Client: Here is the target, a tail assembly chaperone from Oscillospiraceae: MEKLIFDSGIREFQINDNGVLRFNPGDPNVYARLMESGEKIQKVESELLAKAETAISADQEENNGAAMLQLMAEADRKVKEILAWIFGADNDFDKIFAGVNLMAVGANGERVLTNFLSALLPIVQEGAEKCARQQISAATTQAKGNRAQRRAAAKK

And the starting nanobody: EVQLVESGGGLVQAGDSLRLSCTASGRISSLNLVAWFRQAPGKEREFVSVISWSGTRTDYADSVRGRFSISADSAKNTVYLQMNSLKPEDTAVYYCAVGWWAQFLFPGRPESYDHWGQGTQVTVSS

In silico complex, binder last:
């Protein structure tokens, strides 16, 4: 089997002292999937919170801890699948995070997931802005008049 | 289902302060953002400020940075916009909106926010 090699713009990011995340921060498809992921991730969190509220308030106090831990493990698995969908299926997020539960709360009071996405924010933002500038520049070079300058502001 | 109600608008003079409230009637997630937008007559809806529901991350439009302050009180299910040193150009209907955390990438895109309040009028006279 022959191997086709080309530059896909994929970069590698060491995640703490754990695994390596591989994706292209300038890929418009990553940006699009990240923005589309909100409904998916919000559904996971809403289900977790609703089930936790029911488990705590309804049945048996002695089982609440075990039930809560099981719910968090399920939510973590679902979120890691969504992340693989966003950044590429070759990324095994359970390995990348060395099994850390992304729905757990870190020392700063935010979920680990939120801390991870926040650390990526400047990298993804820079990639998206660079990609947009390059496309606007190419369009401006080809076109005359106001339409080449159409409000990329609607995009920015 | 989340419903948002803005309050605290009114008529004030330039240099005055107002505090807007946005109260949610449903559950808001720690992965949600609450944003304030404003719309003056004949203009497009403009981003003002955004806060994570946990209260730990905020951002502001350049036109209000240093004058406006956003905060959240999860116990009251409410987000506040403290508006100081008001100017006539701050006159608008102010809306709150709930969106997904990733809106911090480009918080000024109103089409990405899922739920909106009905708005509260702020009028600043000179």
């Amino acid at each position: 089997m022959e191997k086709l090699i080309f530059d896909s713009g994929i970069r590698e990011f060491q995640i703490n002292d754990n695994g390596v995340l591989r994706f292209n921060p300038g890929d418009p498809n990553v940006y699009a999937r990240l923005m589309e992921s909100g409904e998916k991730i919000q559904k996971v969190e809403s289900e977790l919170l609703a089930k936790a509220e029911t488990a705590i308030s309804a049945d048996q106090e002695e089982n609440n801890g075990a039930a809560m831990l099981q719910l968090m493990a399920e939510a973590d698995r679902k979120v890691k699948e969504i992340l693989a969908w966003i950044f590429g299926a070759d990324n095994d997020f359970d390995k990348i995070f060395a099994g850390v539960n992304l729905m757990a709360v870190g020392a700063n009071g935010e979920r680990v997931l939120t801390n991870f996405l926040s650390a990526l924010l400047p990298i993804v933002q820079e990639g998206a802005e660079k990609c947009a500038r390059q496309q606007i520049s190419a369009a401006t070079t080809q076109a005359k008049g106001n339409r080449a300058q159409r409000r990329a502001a609607a995009k920015k | 289902e989340v419903q948002l109600v803005e309050s605290g608008g009114g008529l004030v003079q330039a240099g005055d302060s107002l505090r807007l409230s946005c109260t949610a009637s449903g559950r808001i997630s720690s992965l949600n953002l609450v944003a304030w937008f404003r719309q003056a007559p004949g203009k497009e809806r403009e981003f003002v400020s955004v806060i994570s529901w946990s209260g730990t991350r905020t951002d502001y439009a350049d036109s209000v940075r240093g004058r406006f302050s956003i905060s959240a009180d999860s116990a009251k299910n409410t987000v506040y916009l403290q508006m100081n040193s008001l100017k006539p150009e701050d006159t608008a209907v102010y809306y709150c909106a709930v969106g997904w955390w990733a809106q911090f990438l480009f918080p000024g895109r109103p089409e990405s926010y899922d739920h909106w309040g009905q708005g509260t009028q702020v009028t600043v006279s000179s």

Where do they meet?

Consultant: On a largely helical target surface, where Tyr31, Leu34, Met35, Leu117, Leu121 and Val124 offer hydrophobic contacts and Glu45 and Glu110 add negative charge. Numbering is sequential along each chain, not by an antibody scheme. Every structure and change in binding here is computed, not measured.

Client: Binder Arg27, in CDR1, rests against target Leu49. True or false: R27E would favor binding.

Consultant: False; predicted binding is about the same. Glu27 only grazes target Ser46 and Leu49, so its charge seems to matter little.

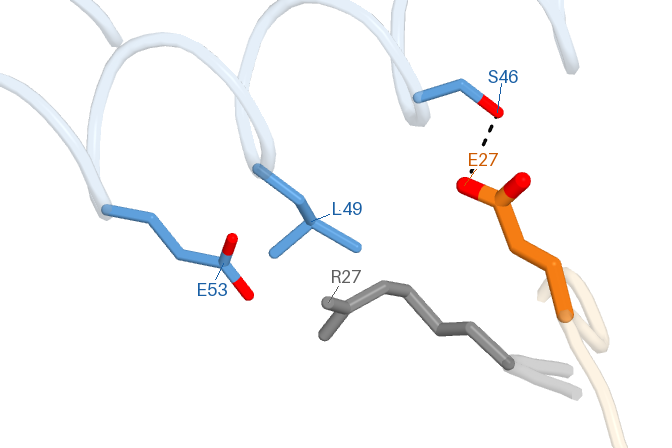
R27E near target Ser46, Leu49 and Glu53, with the old side chain gray, the new one orange and target residues blue. The close-ups each come from a single predicted structure, whose polar contacts are dashed; the description keeps to bonds found in a majority of the models.

Client: Binder Ser30, also in CDR1, brushes target Arg111. Does S30R leave binding intact?

Consultant: Yes, essentially untouched in the prediction. Arg30 lies against target Glu110 and the nanobody shifts, with no net benefit.

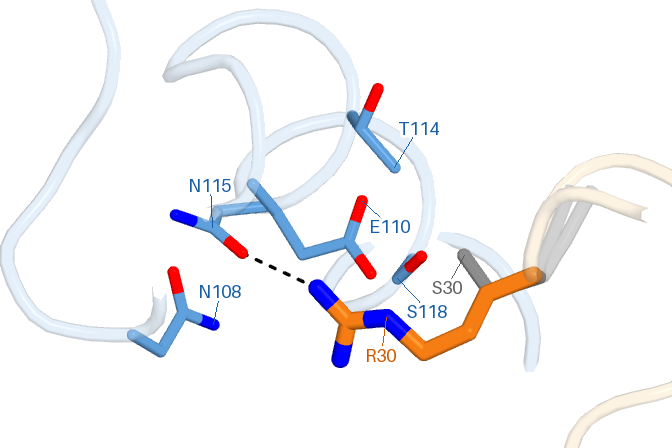
S30R near target Glu110 and Thr114, with the old binder overlaid on the new pose.

Client: Binder Gln103, in CDR3, just reaches target Met35. Does Q103G improve complementarity?

Consultant: No, modelled binding is about unchanged. Glycine keeps that faint contact, suggesting the side chain contributes little here.

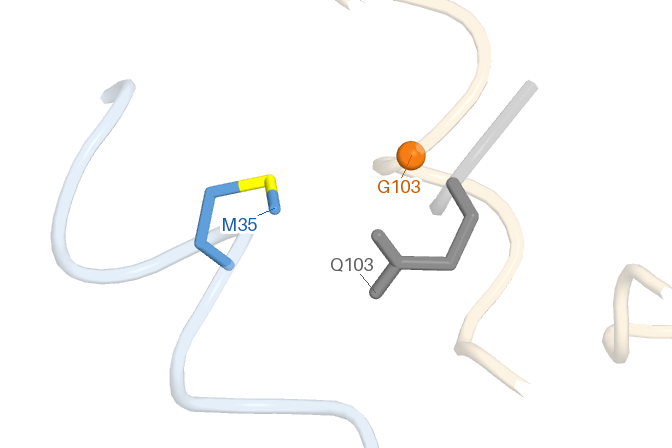
Q103G beside target Met35.

Client: Binder Arg27 meets target Leu49, binder Ser112 has no stable partner, and CDR3's Leu105 contacts target Tyr31, Leu34, Leu121, Val124 and Gln125. Is R27G+L105F+S112K favorable?

Consultant: No, it is predicted to be unfavorable, and the mutant cannot be placed reliably. Phenylalanine may crowd the space leucine fills, but no swap can be singled out. The starting design remains the incumbent.

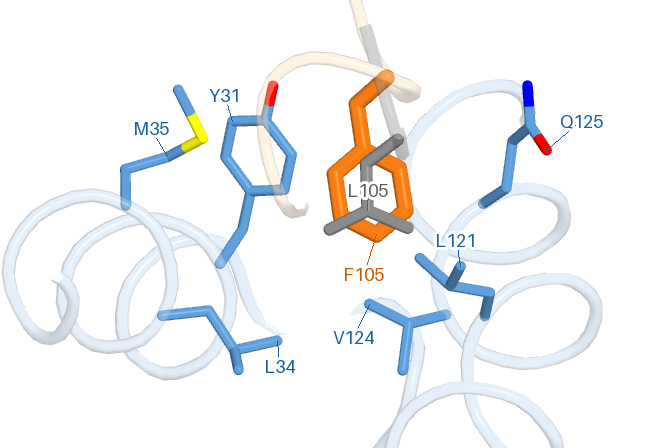
L105F among target Tyr31, Leu34, Leu121 and Val124.

Client: Binder Ser52, in CDR2, makes no lasting target contact. Is binding enhanced by S52L?

Consultant: Yes, predicted binding is enhanced, and this mutant becomes the incumbent. Leu52 lightly touches target Leu121. Elsewhere, binder Arg27 gains a salt bridge to target Glu45, binder Ser30 a hydrogen bond to target Thr114, and binder Gln103 contact with target Met35. Leucine may help mostly by settling the surrounding loops.

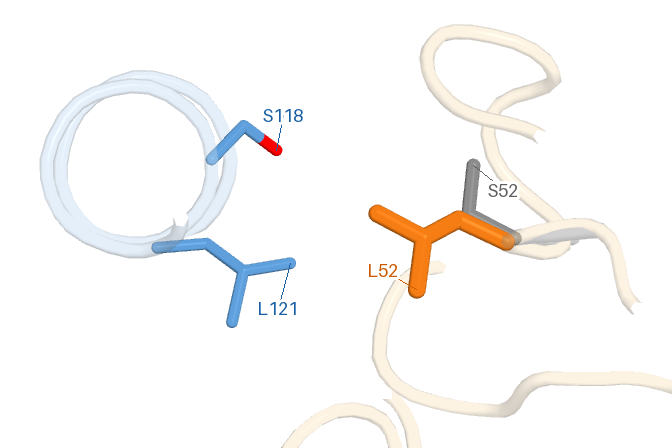
S52L near target Ser118 and Leu121, with the old binder overlaid on the new pose.

Client: Binder Leu52 grazes target Leu121, binder Arg57 lies on target Leu121 and Pro122, and binder Leu105 on target Tyr31, Leu121, Val124 and Gln125. Does binding rise after L52T+R57Y+L105Y?

Consultant: No, it is predicted to fall sharply, leaving no trustworthy arrangement to inspect. Trading two leucines for hydroxyl-bearing side chains may suit this greasy surface poorly, though the three effects cannot be separated.

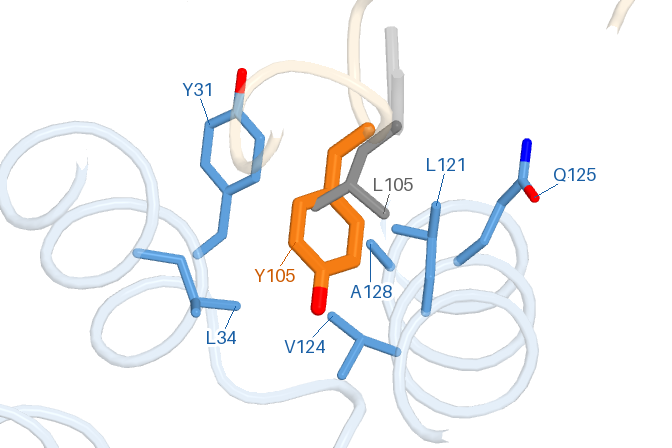
L105Y overlaid on the earlier pose, near target Tyr31, Leu121 and Val124.

Client: Binder Arg27 contacts target Glu45 and Leu49; binder Leu31, target Leu113, Thr114 and Leu117; and CDR3's Phe106, target Tyr31, Ala128 and Glu129. True or false: R27Q+L31Y+F106T would favor binding.

Consultant: False; it is expected to disfavor binding strongly, and the placement is uncertain. Losing a charge, enlarging a packed leucine and removing an aromatic ring could each contribute.

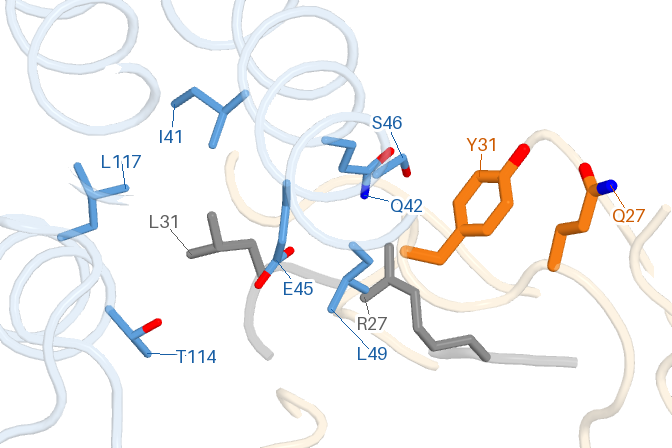
R27Q+L31Y overlaid on the earlier pose, near target Glu45, Leu49, Thr114 and Leu117.

Client: Binder Ala102, in CDR3, sits against target Leu34. Does A102F leave binding intact?

Consultant: No, it impairs predicted binding. The ring reaches target Tyr31, Leu34, Met35 and Val124, while binder Gln103 loses target Met35. Despite touching more, it may fit awkwardly in the loop as it stands.

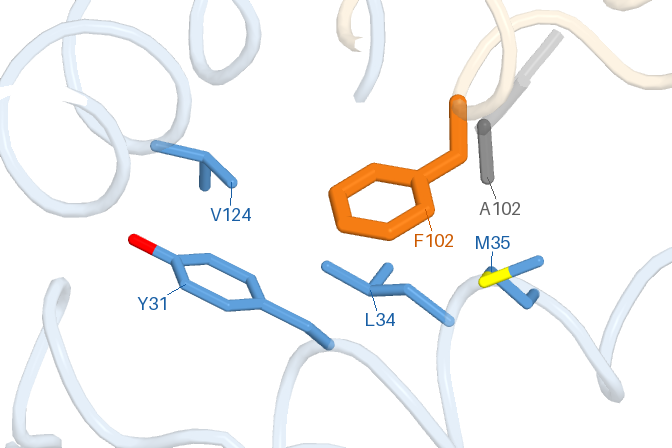
A102F among target Tyr31, Leu34, Met35 and Val124.

Client: Binder Ser29 hydrogen-bonds to target Glu45, binder Asn32 brushes target Gln42, and CDR2's Thr56 has no regular partner. Does S29G+N32S+T56I improve complementarity?

Consultant: No, computed binding hardly moves, so the incumbent stays. Both CDR1 contacts disappear, and Ile56 skims target Asn115 and Ser118. The hydrogen bond seems dispensable, perhaps because water can replace it.

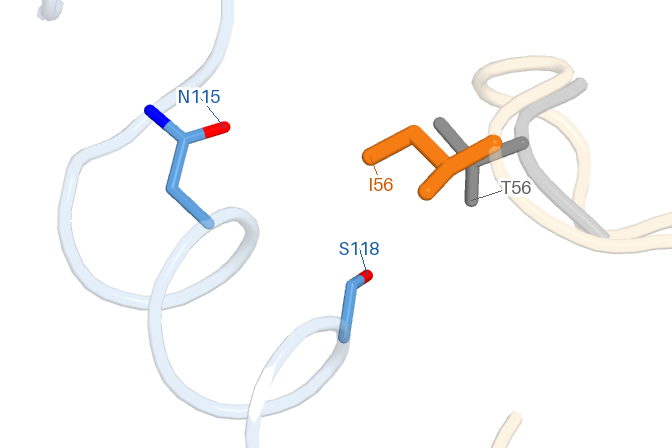
T56I beside target Asn115 and Ser118.

Client: In CDR3, Trp101 touches target Leu34, Leu117 and Leu121; Ala102, target Leu34; and Leu105, target Tyr31, Leu121, Val124 and Gln125. Is W101N+A102F+L105I a favorable change?

Consultant: Yes, it is predicted to be favorable, making it the incumbent. Asn101 only grazes target Ser118 and Leu121, and Ile105 keeps leucine's partners. Phe102 contacts target Leu34, Met35, Leu117, Leu120, Leu121 and Val124. Binder Trp100 picks up target Leu117, although the three contacts gained elsewhere with S52L drop out.

Since A102F alone lowers predicted binding, its neighbors appear to matter. Removing the bulky Trp101 may let the ring reach the target's leucines, but L105I could also contribute.

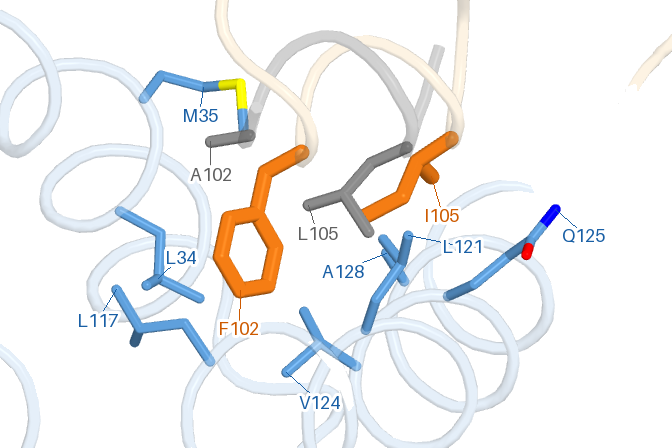
A102F+L105I among target Leu34, Leu117, Leu121 and Val124.

Client: Binder Arg27 now rests on target Leu49. Is binding enhanced by R27G?

Consultant: No, it is essentially unaltered in the prediction, and the swap is not kept. Gly27 has no steady partner, and binder Trp100 loses target Met35 and Ser37. Position 27 again looks tolerant.

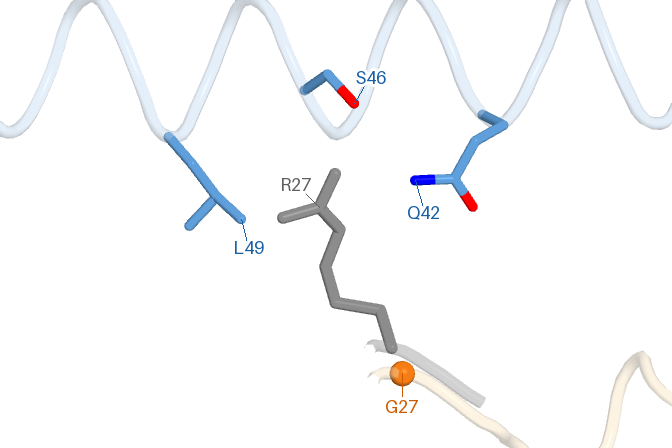
R27G near target Gln42, Ser46 and Leu49.

Client: Binder Asn101 skims target Ser118 and Leu121. Does binding rise after N101L?

Consultant: Yes, predicted binding rises, and this mutant takes over as incumbent. Leu101 nestles against target Leu117 and Leu121. A nonpolar side chain probably suits those leucines better than an amide, while still leaving room for binder Phe102.

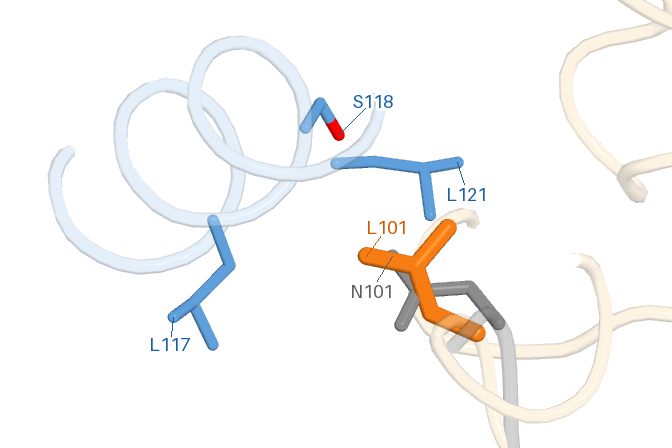
N101L beside target Leu117, Ser118 and Leu121.

Client: Binder Ile105 contacts target Tyr31, Leu121, Val124 and Gln125. True or false: I105L would favor binding.

Consultant: False; it is predicted to disfavor binding heavily. Leucine touches the same residues, and binder Arg57 gains target Pro122, so the contacts do not explain the drop. Isoleucine's branching near the backbone may suit this remodelled loop.

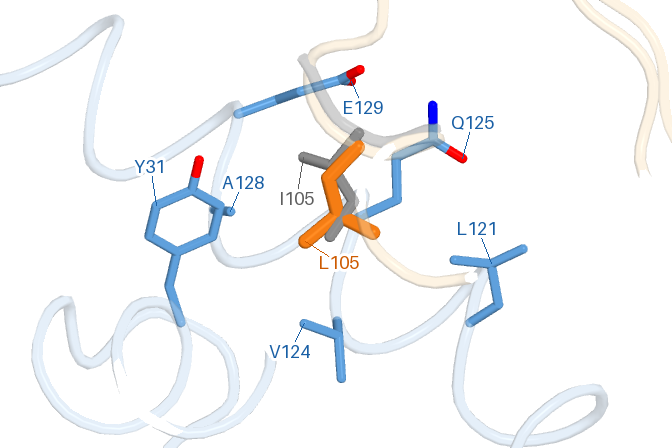
I105L among target Tyr31, Leu121, Val124 and Gln125.

Client: Binder Phe102 contacts target Leu34, Leu117, Leu120, Leu121 and Val124; binder Phe104, target Leu121 and Gln125; and binder Ile105, the partners just named. Does F102W+F104L+I105T leave binding intact?

Consultant: No, it severely impairs modelled binding. Trp102 keeps those contacts and adds a backbone hydrogen bond to target Tyr31, while binder Trp100 gains a hydrogen bond to target Ser37. But Leu104 scarcely reaches its partners, Thr105 trades target Leu121 and Val124 for Glu129, and binder Leu52 loses its packing against target Leu121. The lost hydrophobic contact probably outweighs the new bonds.

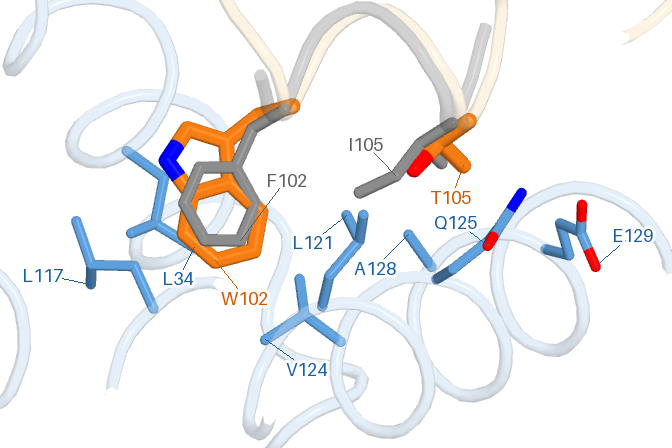
F102W+I105T near target Leu34, Leu121, Val124 and Glu129.

Client: Binder Arg27 pairs with target Glu45, and binder Ser30 hydrogen-bonds to target Glu110. CDR3's Trp100 hydrogen-bonds to the backbone of target Leu34 and covers target Met35, Ser37, Gly38, Ile41 and Leu117. Does R27N+S30Q+W100I improve complementarity?

Consultant: No, predicted binding worsens greatly, with no dependable placement. Other swaps at binder positions 27 and 30 are tolerated, so W100I is the likeliest cause, though it is not isolated. Target Gly38 presumably leaves room for a flat ring, and isoleucine's side chain cannot hydrogen-bond.

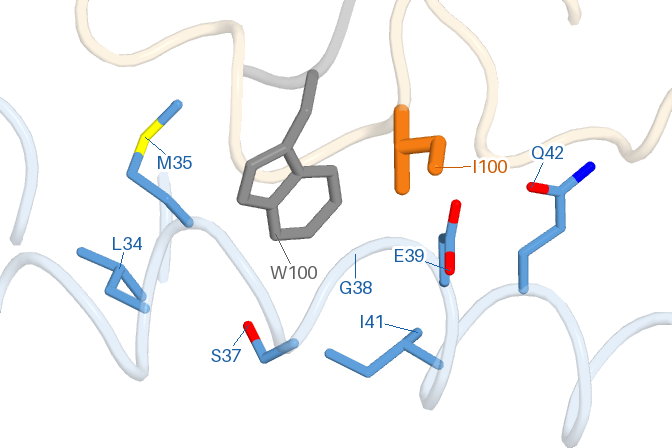
W100I near target Leu34, Ser37, Gly38 and Ile41.

Client: Which design comes out best overall?

Consultant: The one carrying S52L+W101L+A102F+L105I. It is predicted to bind far better than the start, with a confidently modelled interface.

Its sequence is: EVQLVESGGGLVQAGDSLRLSCTASGRISSLNLVAWFRQAPGKEREFVSVILWSGTRTDYADSVRGRFSISADSAKNTVYLQMNSLKPEDTAVYYCAVGWLFQFIFPGRPESYDHWGQGTQVTVSS

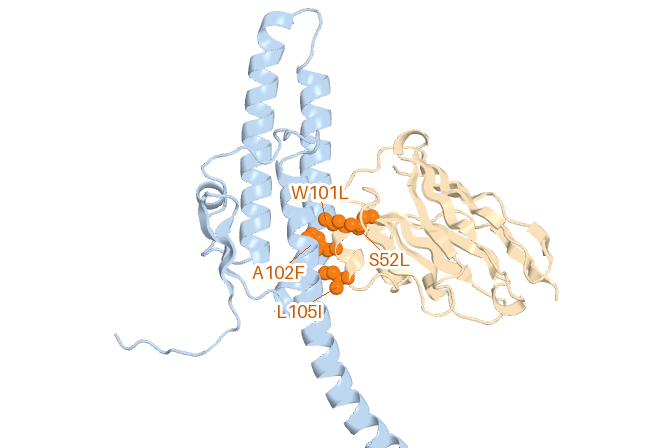
The whole final complex, with the target pale blue, the binder pale orange and side chains that differ from the start as orange spheres.

Client: What does this target want from a binder?

Consultant: The predictions favor a closely fitted, hydrophobic CDR3. That means Trp100 over target Gly38 and Ile41, a medium-sized nonpolar residue at 101, and, in that company, Phe102 among the target's leucines. In this loop they prefer isoleucine to leucine at 105. Binder Phe104 lies on target Leu121 and Gln125, and binder Phe106 on target Tyr31, Ala128 and Glu129; both look worth keeping, though neither is swapped alone. Outside CDR3, binder Leu52 and Leu31 add packing against target Leu121 and Leu117, respectively.

The polar CDR1 contacts appear more negotiable. The predictions argue against enlarging binder position 102 without adjusting its neighbors and, less certainly, against aromatics at 105, replacing Trp100, or giving up hydrophobic packing for extra hydrogen bonds.